Designing a nanobody against a GIY-YIG domain-containing protein

The target is a GIY-YIG domain-containing protein from Bacillota: MCYTYILKCSDGTYYTGWTNDLDKRLKAHNGGKSGAKYTRNRRPVTLVYYEEFQGKQEAMKREYAIKQLTRKEKENLIKENNMQQKDSQDTERGSEQNQNL

The starting nanobody, numbered sequentially along its chain: QVQLQESGGGLVQPGGSLRLSCAASGFTFSDHIMSWVRQAPGEGREWVSSILSGGTYKFYAKSVKGRFTIARDNVKNTLYLLMDSLKSDDTAVYYCAKMKGFTLSSAASWGQGTQVTVSS

This is the structural model for those sequences.
């Protein structure tokens, strides 16, 4: 599976990307010298949007389209595509103890 | 065929706890983001929680954060929801879902649901 995603950075700006492994990519954005140059200086970053695709071509095309949006248009996309976002939250710590239920 | 089978629902008193399970088959469970969605009587479906494929990153609706814990076992192809500090507002049918985004309008596969009733 491939994903197009939006991160909210610590300075309130947004980063758009695509990946074939969203777990690994989120870890990279928040850790060490990995991730993207833009997000490295704006940590922590949180996932606020994703779309799943069967192939990378669709995910890359969607990433390009989202990058053309204004800030307000991205915020509307995040709000519309997450019908529950008024109550949605990211866990900042990744809560590894929560994996052991 | 994607198959999702929820279990573990029941009747509990306010402040009580339940653990929901969802057995998954017919797809590569470990490749997919999994979610819990609930539907109260006469209402639309409400997203509750999601967990990414690797199991490290977890997301919760504001109404359940701090009370519910999502988890997955990618070896047993099982999704879990640990519900603590249950309230009457949590009364609903709870569905395990394979979703393509955070939104309920995304194409998704659903289980049959398990009833949770919190009775004061």

All structures and binding effects here are model predictions, so experiments might show something different.

1. Problem: What happens when the binder has lysine in place of Gly54 and tyrosine in place of Lys58? Solution: Predicted affinity holds steady, and the starting sequence remains the working design. Lys54 keeps the backbone hydrogen bond to target Asp23 and rests against both it and Asp21, while binder Gly55 and Thr56 gain bonds to Asp23. Tyr58 retains target Asn98 but loses Gln99. The added contacts bring no evident benefit.

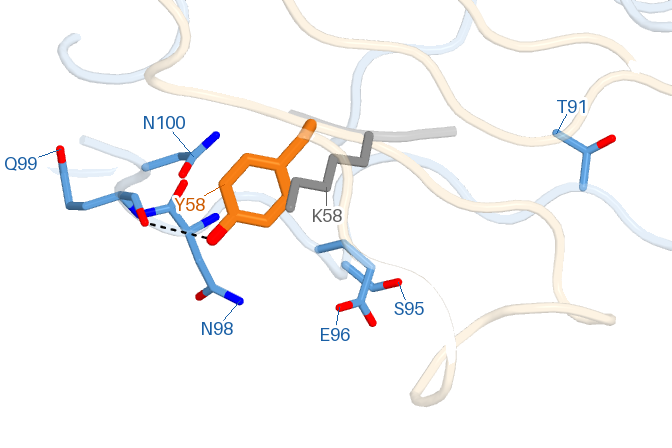
Tyrosine (orange) in place of binder Lys58 (gray), with target residues including Asn98 and Gln99 in blue. Dashes in these pictures mark polar contacts in a single prediction; a bond that most other predictions lack is treated as absent in the text.

2. Problem: What about serine in place of both Gly55 and Thr103? Solution: The pair is predicted to be harmless, but is not kept. Position 55 stays marginal to the interface. Thr103 hydrogen-bonds to target Asn81, whereas Ser103 only grazes target Glu80 and Asn82 as the binder shifts. The contacts do not explain why this loss is tolerated.

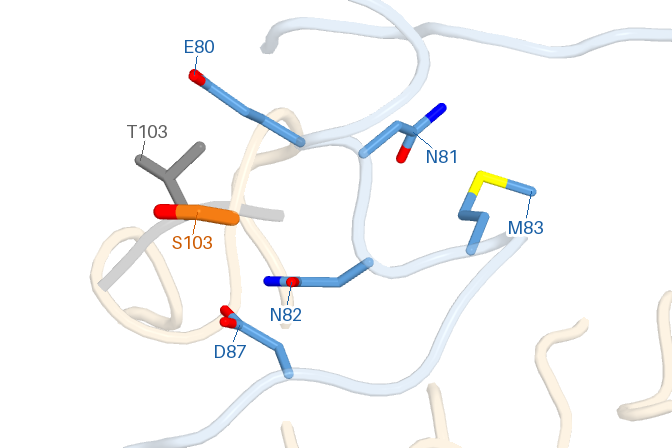
Serine in place of binder Thr103, near target Glu80, Asn81 and Asn82.

3. Problem: How does the binder fare with tyrosine in place of Lys100 and leucine in place of Thr103? Solution: Predicted affinity falls, and both mutations are dropped. The original residues form backbone hydrogen bonds with target Glu52 and Asn81, but the variant cannot be placed reliably. Losing a positive charge beside the glutamate may matter, as may putting a hydrophobic leucine among asparagines.

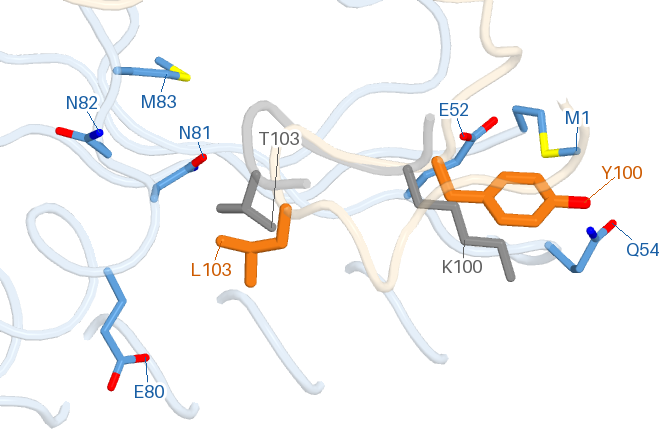
Tyrosine in place of binder Lys100 and leucine in place of Thr103, near target Glu52 and Asn81.

4. Problem: What follows from valine in place of Ser53 and lysine in place of Tyr57? Solution: This combination is predicted to be harmful and is discarded. No dependable binding arrangement emerges. Tyr57 lies against target Asp23, Leu26 and Lys27, so a lysine there might be repelled by Lys27. Branched valine could also disturb the binder backbone that bonds to target Asp23.

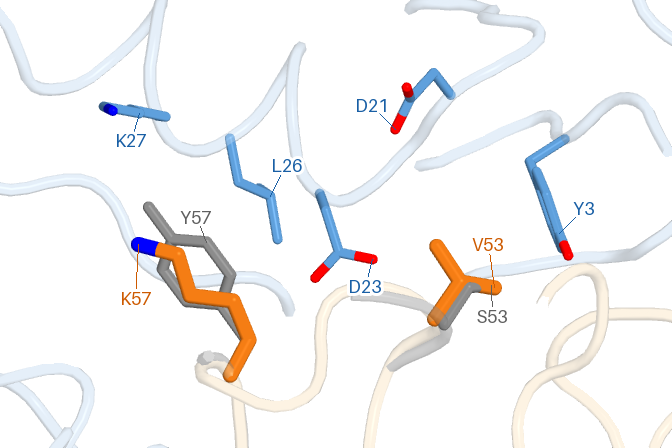
Valine in place of binder Ser53 and lysine in place of Tyr57, overlaid on the earlier pose near target Asp23 and Lys27.

5. Problem: What if the binder carries isoleucine in place of Tyr57 and arginine in place of Thr103? Solution: Predicted affinity is about level, so the working design stands. In a shifted pose, Ile57 covers the same target residues as tyrosine without its hydrogen bond to Lys27, which binder Thr56 now engages. Arg103 keeps a backbone bond with target Asn81 and adds a salt bridge to Glu80. Gains and losses may cancel.

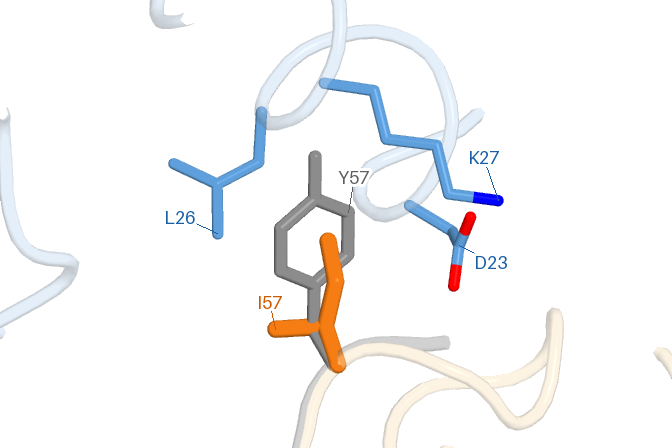
Isoleucine in place of binder Tyr57, with the old binder overlaid on the new pose, near target Asp23, Leu26 and Lys27.

6. Problem: What comes of proline in place of Ile33 and alanine in place of Ser53? Solution: Predicted affinity rises, and this becomes the working design. Pro33 meets target Tyr3 and Tyr50 as isoleucine does, and Ala53 preserves the backbone bond to target Asp23, which needs no serine hydroxyl. No new contact explains the gain, though proline may stiffen its loop.

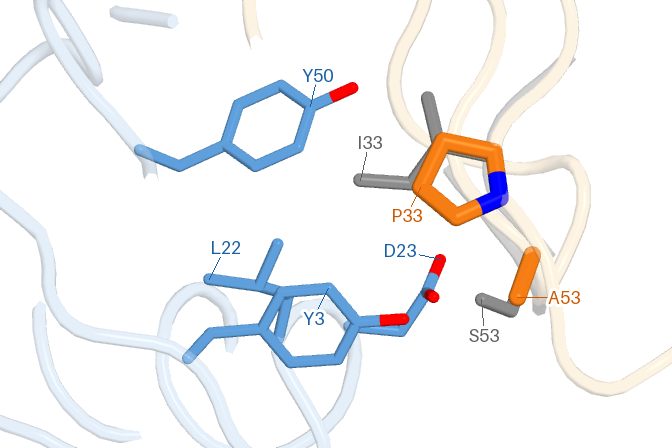
Proline in place of binder Ile33 and alanine in place of Ser53, near target Tyr3, Asp23 and Tyr50.

7. Problem: How do asparagine in place of Leu52 and arginine in place of Lys100 perform? Solution: Predicted affinity falls sharply, and neither is kept. The variant has no trustworthy placement. Leu52 nestles against target Leu22 and Leu47, a hydrophobic patch that probably suits polar asparagine poorly. Arginine preserves the charge beside target Glu52, but its larger tip could contribute.

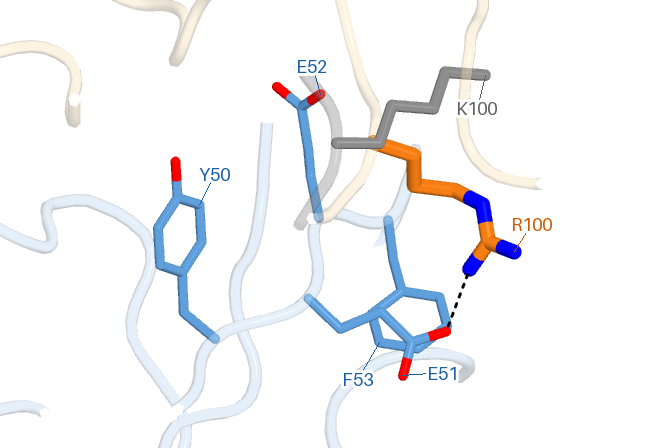
Arginine in place of binder Lys100, near target Glu51 and Glu52.

8. Problem: What is the effect of tyrosine in place of Phe59 and leucine in place of Phe102? Solution: Together they are predicted to be harmful and are left behind. Tyr59 keeps target Leu47 but loses Gln89 and Leu101. Leu102 still covers the target strand from Leu47 to Tyr50, yet the binder shifts, losing backbone bonds to target Gln84 and Tyr50. Either mutation could be responsible.

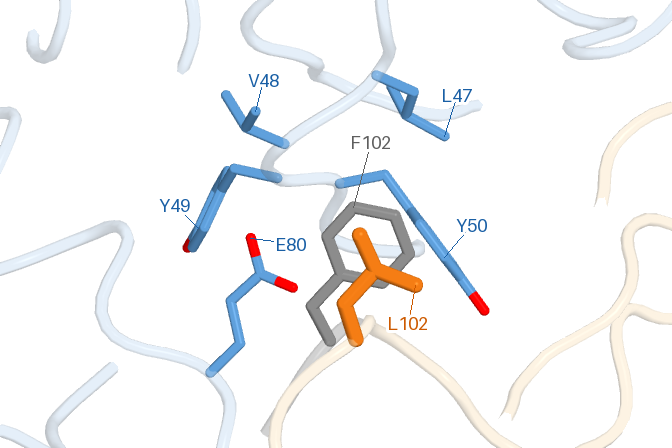
Leucine in place of binder Phe102, with the old binder overlaid on the new pose, near target Leu47 to Tyr50.

9. Problem: What happens with threonine in place of both Pro33 and Tyr57? Solution: The pair is predicted to be very harmful and is rejected. How this variant would sit is unclear. Small, polar threonine probably cannot cover target Leu26 as tyrosine or isoleucine does, and the binder also gives up proline's fit against target Tyr3 and Tyr50.

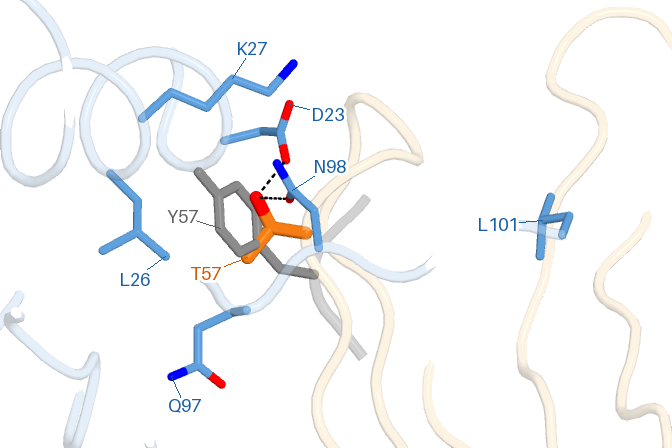
Threonine in place of binder Tyr57, near target Asp23, Leu26 and Lys27.

10. Problem: What about combining tyrosine in place of Lys58 with leucine in place of Phe102? Solution: Predicted affinity falls, leaving the working design unchanged. Either residue at position 58 merely brushes the target's tail. As the binder moves, Leu102 holds target Val48 and Tyr50 but loses Leu47, Tyr49 and the bond to Gln84, making the missing ring the likelier cause.

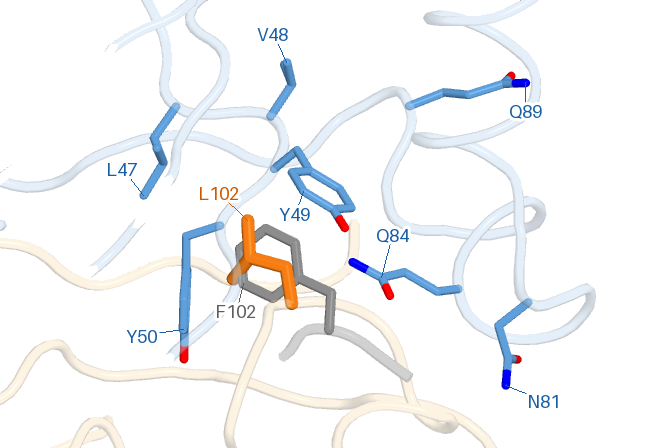
Leucine in place of binder Phe102, near target Leu47 to Tyr50 and Gln84.

11. Problem: How does the design respond to arginine in place of Ser50 and aspartate in place of Gly101? Solution: Predicted affinity falls steeply, so both are dropped. No reliable complex emerges. Binder Ser50 has no lasting target contact, while Gly101 bonds through its backbone to target Tyr50. Larger, charged side chains may crowd these sites or distort the loop.

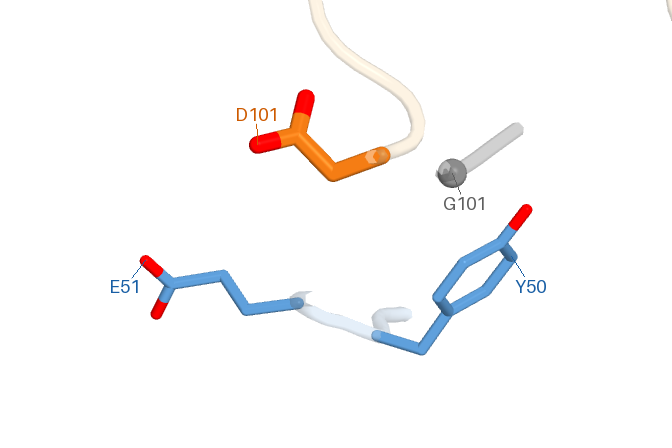
Aspartate in place of binder Gly101, near target Tyr50 and Glu51.

12. Problem: What do phenylalanine in place of Leu52 and tryptophan in place of Leu104 do? Solution: They are predicted to be strongly harmful and are not retained. The binder's position becomes uncertain. Phenylalanine is hydrophobic but may be too bulky against target Leu22 and Leu47. Leu104 has no persistent target contact, although tryptophan there could disrupt its loop.

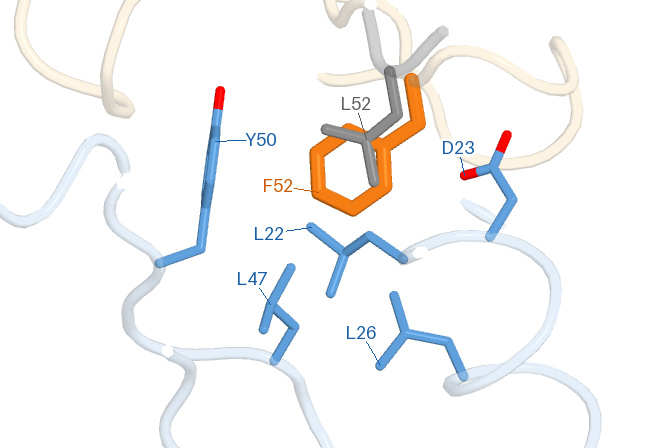
Phenylalanine in place of binder Leu52, near target Leu22 and Leu47.

13. Problem: What results from leucine in place of Lys58 and glutamate in place of Phe59? Solution: Predicted affinity falls a long way, and the working design stays. The variant finds no convincing fit. Lys58 hardly reaches the target, whereas Phe59 leans on target Leu47, so putting a charge against that hydrophobic side chain is the more plausible cause.

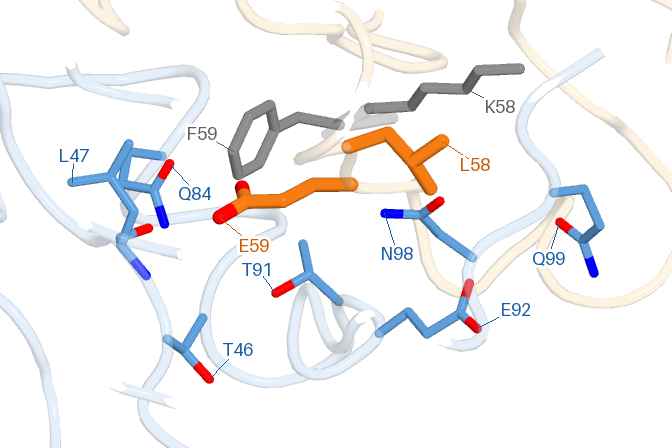
Leucine in place of binder Lys58 and glutamate in place of Phe59, near target Leu47 and Thr91.

14. Problem: What if the binder takes serine in place of Thr103 and glycine in place of Ala107? Solution: The pair is predicted to be helpful and joins the working design. The binder resettles, with Ser103 adding backbone hydrogen bonds to target Asn81 while Gly101 loses its bond to target Tyr50. Position 107 makes no steady contact before or after. Since Ser103 lacks these bonds in round 2, its setting probably matters, perhaps including glycine's flexibility.

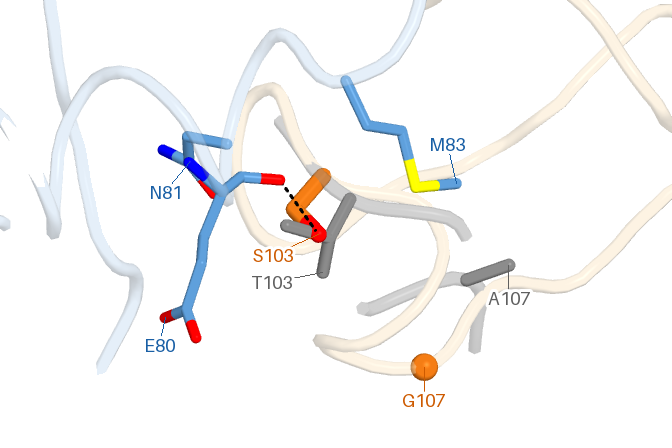
Serine in place of binder Thr103 and glycine in place of Ala107, with target Glu80, Asn81 and Met83.

15. Problem: How do aspartate in place of Leu52 and glutamate in place of Lys58 fare? Solution: Predicted affinity falls heavily, and neither carries forward. The complex cannot be modelled with confidence. Lys58 has no stable target partner here, so suspicion rests on aspartate, whose charge would be costly to bury against target Leu22 and Leu47.

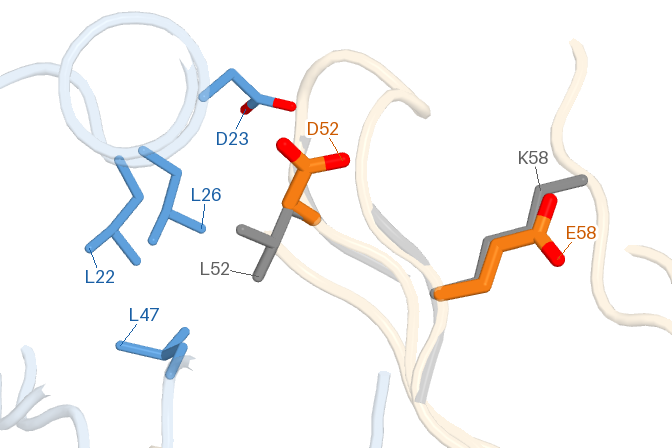
Aspartate in place of binder Leu52 and glutamate in place of Lys58, overlaid on the earlier pose with target Leu22 and Leu47.

16. Problem: What follows from methionine in place of Leu104 and leucine in place of Ser106? Solution: Predicted affinity rises, and the working design takes both. Ser106 only skims target Asn81, but in the adjusted pose Leu106 rests against target Glu51. Met104 has no regular contact, and Ser103 loses some bonding to target Asn81. Leucine's added packing may explain the gain, though neither mutation is tested alone.

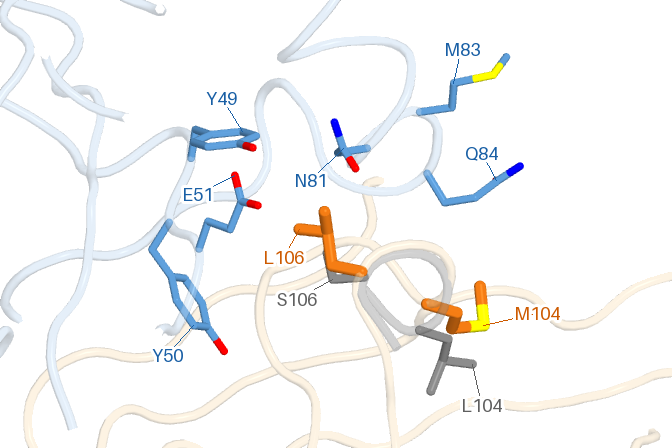
Methionine in place of binder Leu104 and leucine in place of Ser106, with target Glu51, Asn81 and Gln84.

17. Problem: What happens with histidine in place of Gly54 and leucine in place of Phe102? Solution: This pairing is predicted to be very harmful and is set aside. His54 keeps the backbone bond to target Asp23 and adds packing there. The binder shifts, and Leu102 loses target Leu47, Tyr49 and Asn82. Every round containing Leu102 lowers predicted affinity, which suggests the ring matters, although histidine may deepen this loss.

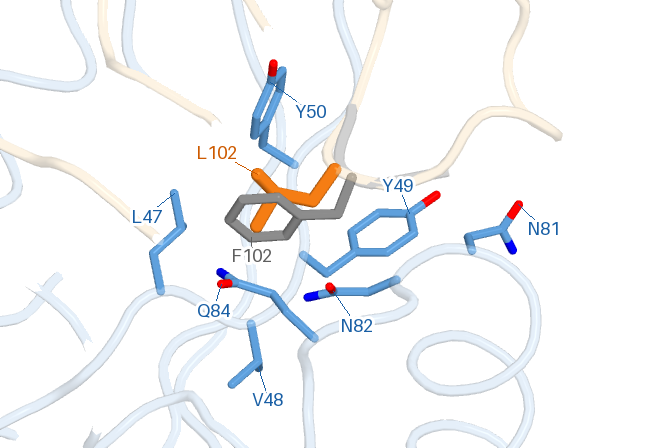
Leucine in place of binder Phe102, near target Leu47 to Tyr50 and Asn82.

The best design combines the mutations of rounds 6, 14 and 16. Its predicted affinity is far above that of the starting nanobody, and its interface is modelled with moderate confidence. Its sequence is: QVQLQESGGGLVQPGGSLRLSCAASGFTFSDHPMSWVRQAPGEGREWVSSILAGGTYKFYAKSVKGRFTIARDNVKNTLYLLMDSLKSDDTAVYYCAKMKGFSMSLGASWGQGTQVTVSS

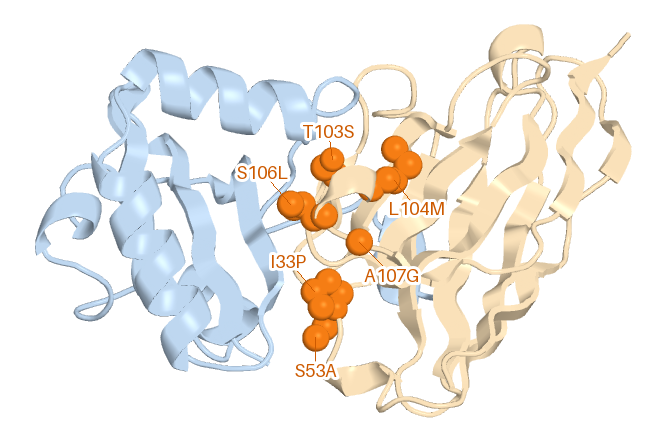
The final complex, with the target pale blue, the binder pale orange and the side chains that differ from the start as orange spheres.

Against this target, the predictions favor well-fitted hydrophobic side chains: binder Phe102 across the target strand from Leu47 to Tyr50, Leu52 against target Leu22 and Leu47, Phe59 on target Leu47, and Pro33 on target Tyr50. Binder position 57 appears to need a sizeable nonpolar surface, such as tyrosine or isoleucine, over target Leu26, and Leu106 extends the packing to target Glu51.

Around this core, they favor backbone hydrogen bonds from small binder residues, with Ala53 and Gly54 reaching target Asp23 and Ser103 reaching target Asn81. Positive charge suits target Glu52, which forms a salt bridge with binder Lys98 and a backbone bond with binder Lys100.

With the caution that all mutations come in pairs, the predictions argue against polar or bulkier residues at binder position 52, lysine or threonine at 57, acidic residues at 59 or 101, and leucine in place of Phe102.